A binder for this site on a nuclear transport factor 2 family protein from Sphingobacteriales faces a mixed chemical problem: it must cover greasy methionines and aromatic rings while satisfying the charged and polar groups around them. The binder here is a nanobody, numbered sequentially along its chain, as is the target. All structures and effects come from comparing computed models, and none is measured.

Target: MKINNLIIITMAAALSACIKTDNRGAANTAAAKSMFEAFNRHDWKAMANHYADTASFLDPSFGPQYVKKTRAETAEKYTAMQQMFADIKDDIDAIHASGDVVVVEFTSSGTPQGGQKWHLPICSVLTFNKDGKIIKDATYYDNE

Starting nanobody: EVQLVESGGGLVQAGGSLRLSCVASGITNSLNPKAWYRQPPGNERDWVATIFMGFKLRADSVKGRFTVSRDNAKNTLYLQMNSLEPEDTATYYCWDGKSKIWGQGTLVTVSS

Predicted starting complex, target first:
Amino acid sequence: MKINNLIIITMAAALSACIKTDNRGAANTAAAKSMFEAFNRHDWKAMANHYADTASFLDPSFGPQYVKKTRAETAEKYTAMQQMFADIKDDIDAIHASGDVVVVEFTSSGTPQGGQKWHLPICSVLTFNKDGKIIKDATYYDNE
Amino acid sequence: EVQLVESGGGLVQAGGSLRLSCVASGITNSLNPKAWYRQPPGNERDWVATIFMGFKLRADSVKGRFTVSRDNAKNTLYLQMNSLEPEDTATYYCWDGKSKIWGQGTLVTVSS
Repeated sequence: MKINNLIIITMAAALSACIKTDNRGAANTAAAKSMFEAFNRHDWKAMANHYADTASFLDPSFGPQYVKKTRAETAEKYTAMQQMFADIKDDIDAIHASGDVVVVEFTSSGTPQGGQKWHLPICSVLTFNKDGKIIKDATYYDNE
Repeated sequence: EVQLVESGGGLVQAGGSLRLSCVASGITNSLNPKAWYRQPPGNERDWVATIFMGFKLRADSVKGRFTVSRDNAKNTLYLQMNSLEPEDTATYYCWDGKSKIWGQGTLVTVSS
């Protein structure tokens, strides 16, 4: 096994790729922020358009495996969510980017009819394609 | 038309457990939000828990003690209530978020 040669080639290629794709990290971060702004305006069509036509989702509410969802299915979900929580809002707490991946830590909140506002810390790991669309969304939170 | 029927209420000692059931009939699906509310004697109806497409939320007063769940095959919503306190004494209602229909309620009395 040629570990030394592989390490040298990998380090040089990784550095070159990192330098050449630095604008993608910033663009992907801006796209993620724009998606959260659309979410907070309750513009579900604009929010869903940040995803590719079909994207893979991992979410405790869907079970333990990735499921494929279309833009329309995503918009429909949040249209229904808004009927339960008219003030639903996702506040970004931190955002981190590396290559094609953006990690967003945020606090989701909403007020049920006849109840107090709930707060839920969430972490979403978003993978972007070369067109700046999300193709994979792994979301983690306490769903007990 | 959606109909909701609660059951499982009763008298229980403080620290005990009960499991409430809400059977739904009529036009309903997994996209319809479902919730539990409760009305303590002499007080207004108060939100307890919501389930929406597997997403679960609970009032702070019942966190760690109450768990909401759904069996879609049986069209049944559950509320598992553990570590019950006298303050949990109330009539518990099931609610369908799409149709805005309430069940008739089931009484839970927690004695000290």

Mutations are always in the binder, and the residues they touch belong to the target. The reference is the best design so far.

In CDR2, L57 rests against F85 and W118. Is L57I worth making?

Prediction: Probably, yes; a gain in binding is expected. I57 keeps W118 and trades F85 for L120, so its earlier branching may suit this hydrophobic patch. This variant becomes the reference.

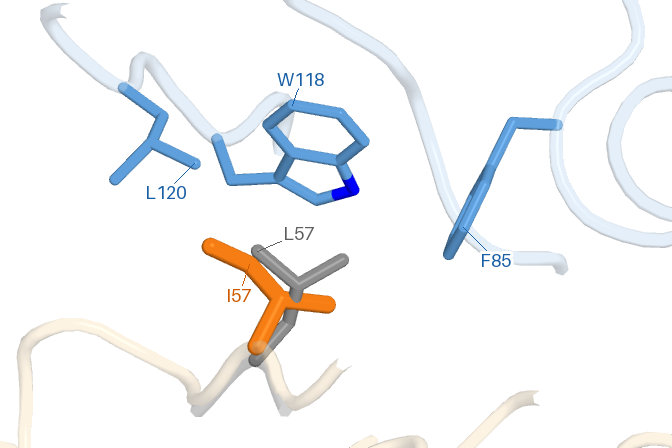
L57I near F85, W118 and L120, with the old side chain gray, the new one orange and target residues blue. Here and below, any dashes link polar atoms that lie close in one sampled model; a bond that most other predictions lack is treated as absent in the text.

In CDR2, F52 lies against K77, A80 and M81, M53 touches K77, and K56 contacts N143. How does the F52Y/M53F/K56N variant compare with the reference?

Prediction: It should bind more weakly. Y52 keeps the same partners, F53 moves to S61 and F62, and N56 adds hydrogen bonds to N143. Binder F55 loses L120, perhaps outweighing those gains, but no single mutation can be blamed.

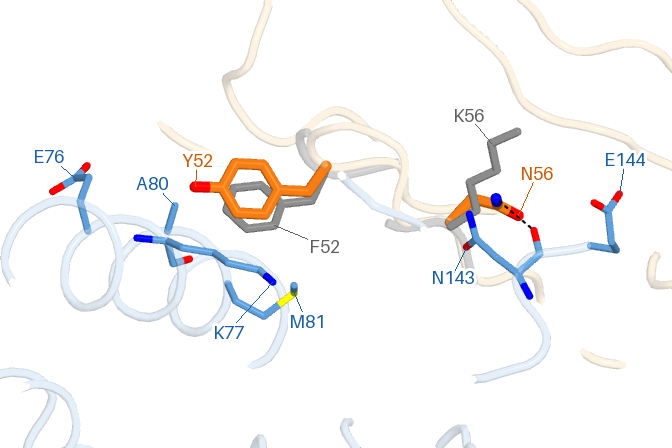
F52Y and K56N near K77, A80, M81 and N143.

G97 in CDR3 makes no lasting target contact. Is the G97A variant a stronger binder?

Prediction: No, it is modelled as about equivalent. The new methyl group reaches M84, apparently too small an addition to matter alone. The reference stays.

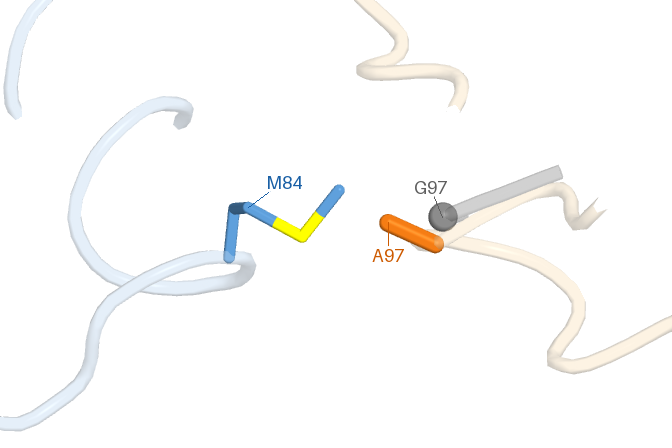
G97A beside M84.

L31 in CDR1 touches E76, F52 covers K77, A80 and M81, and G97 is free. Does L31F/F52G/G97L tend to improve or spoil binding?

Prediction: It seems to do neither. The binder shifts, F31 and G52 only graze the target, and L97 meets Q83 and M84. Binder F55 loses L120 and Y141 while other contacts form, so gains may offset losses. The variant is not kept.

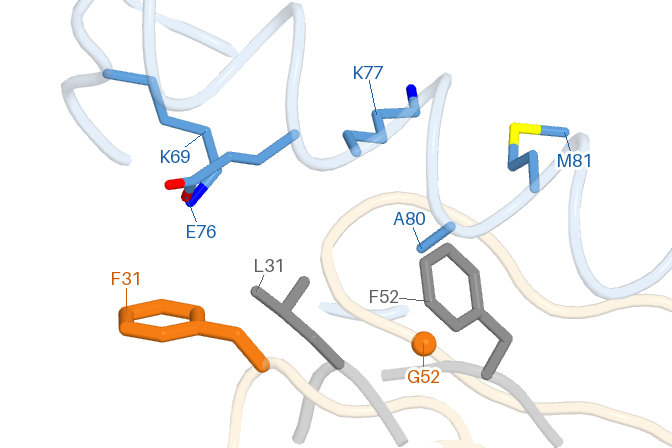
F52G and L31F near K69, E76, K77, A80 and M81.

F52 sits on the helix bearing K77, A80 and M81, and M53 touches K77. Does F52Q/M53E disrupt association?

Prediction: No, association is expected to improve. Q52 hydrogen-bonds to the K77 backbone while touching M81, and E53 lies against F62. Binder L31 gains K77, P33 gains A80, and G54 forms a backbone hydrogen bond with S61. The pair may seat the loops better, and both mutations join the reference.

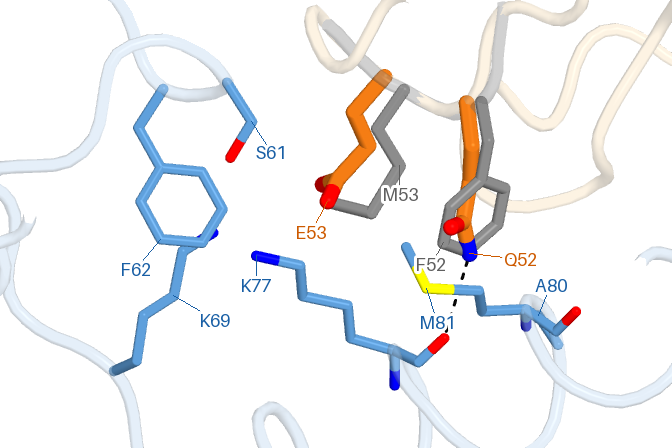
F52Q and M53E near S61, F62, K77, A80 and M81.

P33 in CDR1 touches A80 and M84, while F55 in CDR2 nestles among M81, L120 and Y141. Is P33A/F55I worthwhile?

Prediction: Probably not; binding is expected to fall sharply. A33 keeps only M84, and I55 touches S61 and M81 but neither L120 nor Y141. Losing the aromatic ring is a plausible cause, though losing the rigid proline may also contribute.

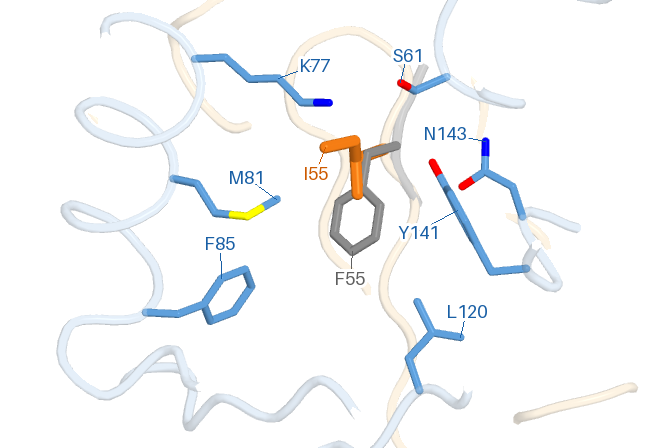
F55I near S61, M81, L120 and Y141.

L31 touches E76 and K77, Q52 bonds to the K77 backbone, and I57, in the current model, contacts F85 and W118. How does L31Y/Q52N/I57F compare with the reference?

Prediction: It should bind far more weakly. Y31 and the shorter N52 only skim the helix, while F57 adds M81. Poorer reach and added bulk are both possible causes.

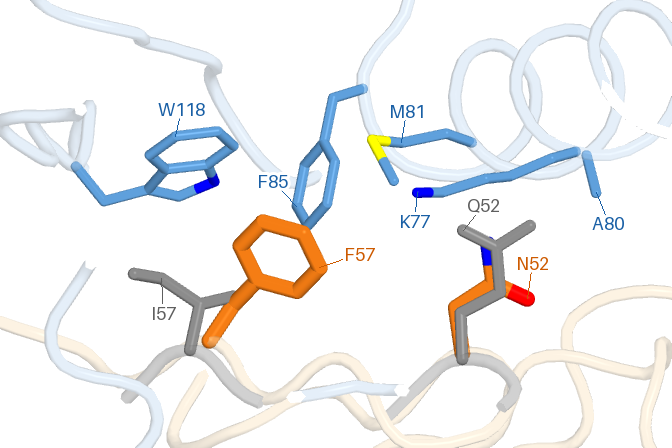
I57F and Q52N near K77, A80, M81, F85 and W118.

I57 lies against F85 and W118. Does I57F alone make a stronger binder?

Prediction: No, a much weaker one is expected. F57 again adds M81, and binder E53 gains a salt bridge with K69, but G54 loses its bond to S61. The ring may be too bulky here, and it could account for the previous loss by itself.

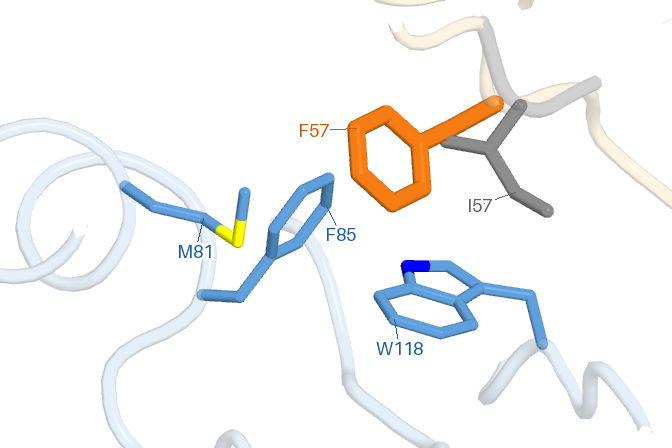
I57F among M81, F85 and W118.

In CDR2, T50 touches M84 and F85, Q52 contacts K77 and M81, and R58 bonds to the E144 backbone. Does T50L/Q52E/R58Y improve or spoil binding?

Prediction: It is likely to spoil it. L50 keeps the same partners, E52 touches only A80, and Y58 meets E144 without the bond. Binder L31 loses E76 and K77, and P33 loses A80, suggesting a looser hold on the helix.

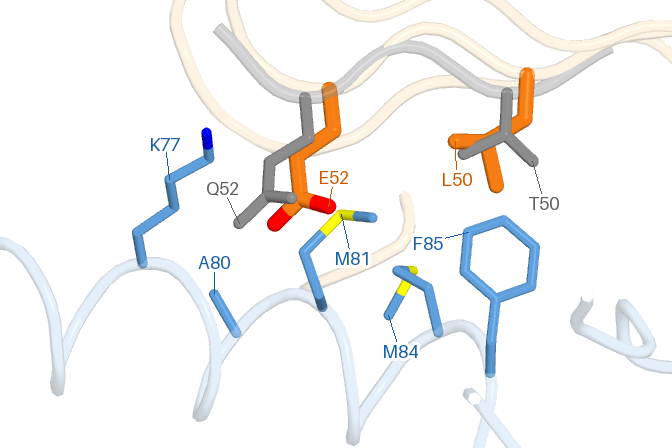
Q52E and T50L near K77, A80, M81, M84 and F85.

L31 and Q52 both contact K77, and F55 spans M81, L120 and Y141. Does L31M/Q52A/F55S disrupt association?

Prediction: Yes, weaker association is expected. M31 finds no stable partner, A52 touches A80 and M81 without a hydrogen bond, and S55 retains only M81. Small, polar serine probably leaves hydrophobic surface uncovered, though its share is not isolated.

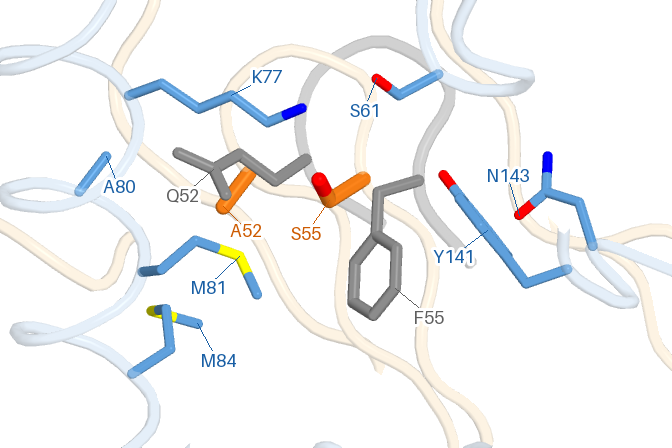
F55S and Q52A near K77, A80, M81 and Y141.

L31 leans on E76 and K77, and F55 on M81, L120 and Y141. Is L31R/F55Y worth making?

Prediction: Probably not; binding should fall. R31 only brushes E76 and A80, while Y55 keeps the same partners. The cost could lie in lost CDR1 packing or in placing a hydroxyl among greasy neighbors.

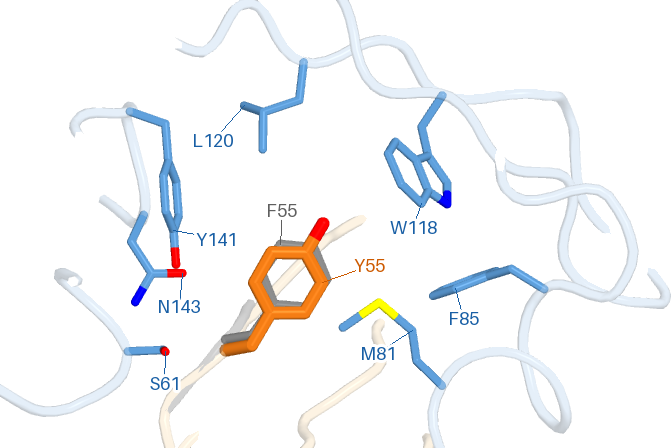
F55Y near M81, L120 and Y141.

K98 in CDR3 just grazes Q83. How does K98F compare with the reference?

Prediction: It should bind about equally well. F98 settles against A80 and Q83, and the contacts do not explain why this brings no gain. The reference is unchanged.

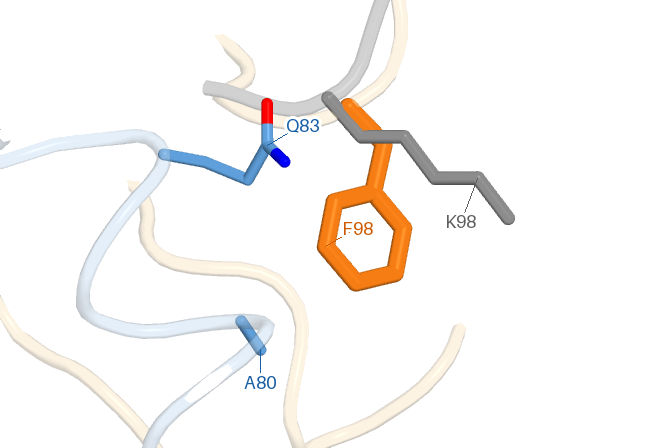
K98F beside A80 and Q83.

Q52 bonds to the K77 backbone and touches M81. Is the Q52I variant a stronger binder?

Prediction: No, it is computed to be about equivalent and is not kept. I52 covers A80, M81 and M84, and binder E53 pairs with K69. These contacts may compensate for the hydrogen bonds lost to K77 and, from binder G54, to S61.

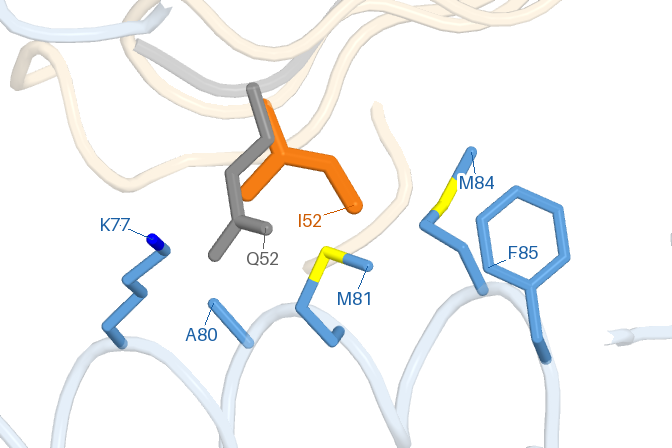
Q52I near K77, A80, M81 and M84.

R58 lies against E144 and bonds to its backbone. Does R58Y improve or spoil binding?

Prediction: Apparently neither, so R58 stays. Y58 touches E144 without the bond, and binder K63 gains a salt bridge with D142. The original bond seems dispensable or replaceable.

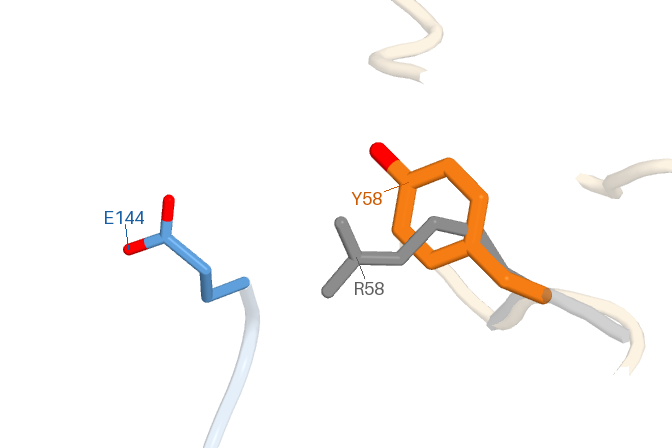
R58Y beside E144.

L31 touches E76 and K77, G54 in CDR2 bonds through its backbone to S61 and N143, and G97 now grazes Q83. Does L31V/G54R/G97A disrupt association?

Prediction: No, it is expected to promote it. V31 keeps both partners, R54 preserves both bonds while lying along S61 and G63, and A97 meets Q83 and M84. G97A alone changed little in an earlier reference, which hints at the other mutations or the combination. All are carried forward.

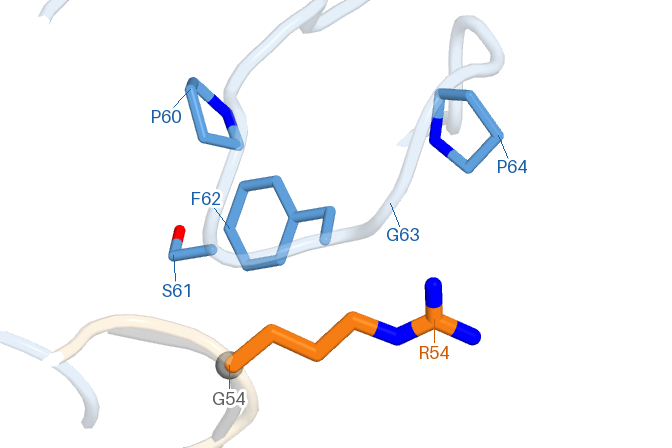
G54R near S61, F62 and G63.

The best design overall carries L31V, F52Q, M53E, G54R, L57I and G97A. It is predicted to bind far better than the starting nanobody, with a confidently modelled interface.

Final nanobody: EVQLVESGGGLVQAGGSLRLSCVASGITNSVNPKAWYRQPPGNERDWVATIQERFKIRADSVKGRFTVSRDNAKNTLYLQMNSLEPEDTATYYCWDAKSKIWGQGTLVTVSS

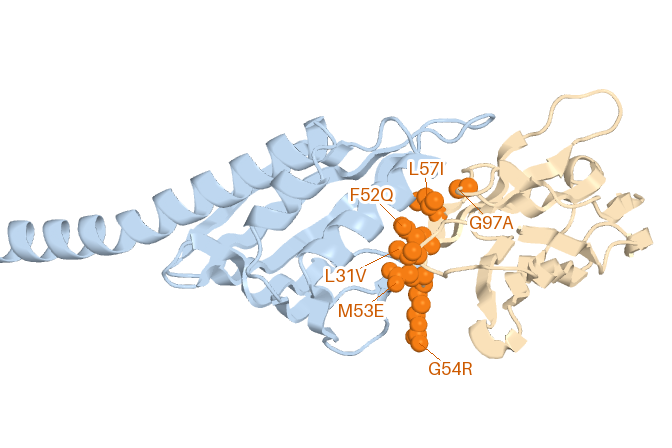
The final complex, with the target pale blue, the binder pale orange and side chains that differ from the start as orange spheres.

The predictions favor an interface centered on CDR2, with phenylalanine at binder position 55 against M81, L120 and Y141, and isoleucine at 57 against F85 and W118. Position 52 accepts a hydrogen-bonding glutamine or a hydrophobic isoleucine. Glutamate at 53, arginine at 54 and valine at 31 are favored as parts of combinations, while 58 and 98 tolerate the aromatics tried.

Around this core, binder P33, T50 and W95 cover the target's M84, and framework Y37 and W47 hold its Q113 and G114 by hydrogen bonds, though none is varied alone. The clearest thing to avoid is phenylalanine at 57. Replacing F55 also looks risky, since every variant that does so is predicted to bind worse, albeit always alongside other mutations.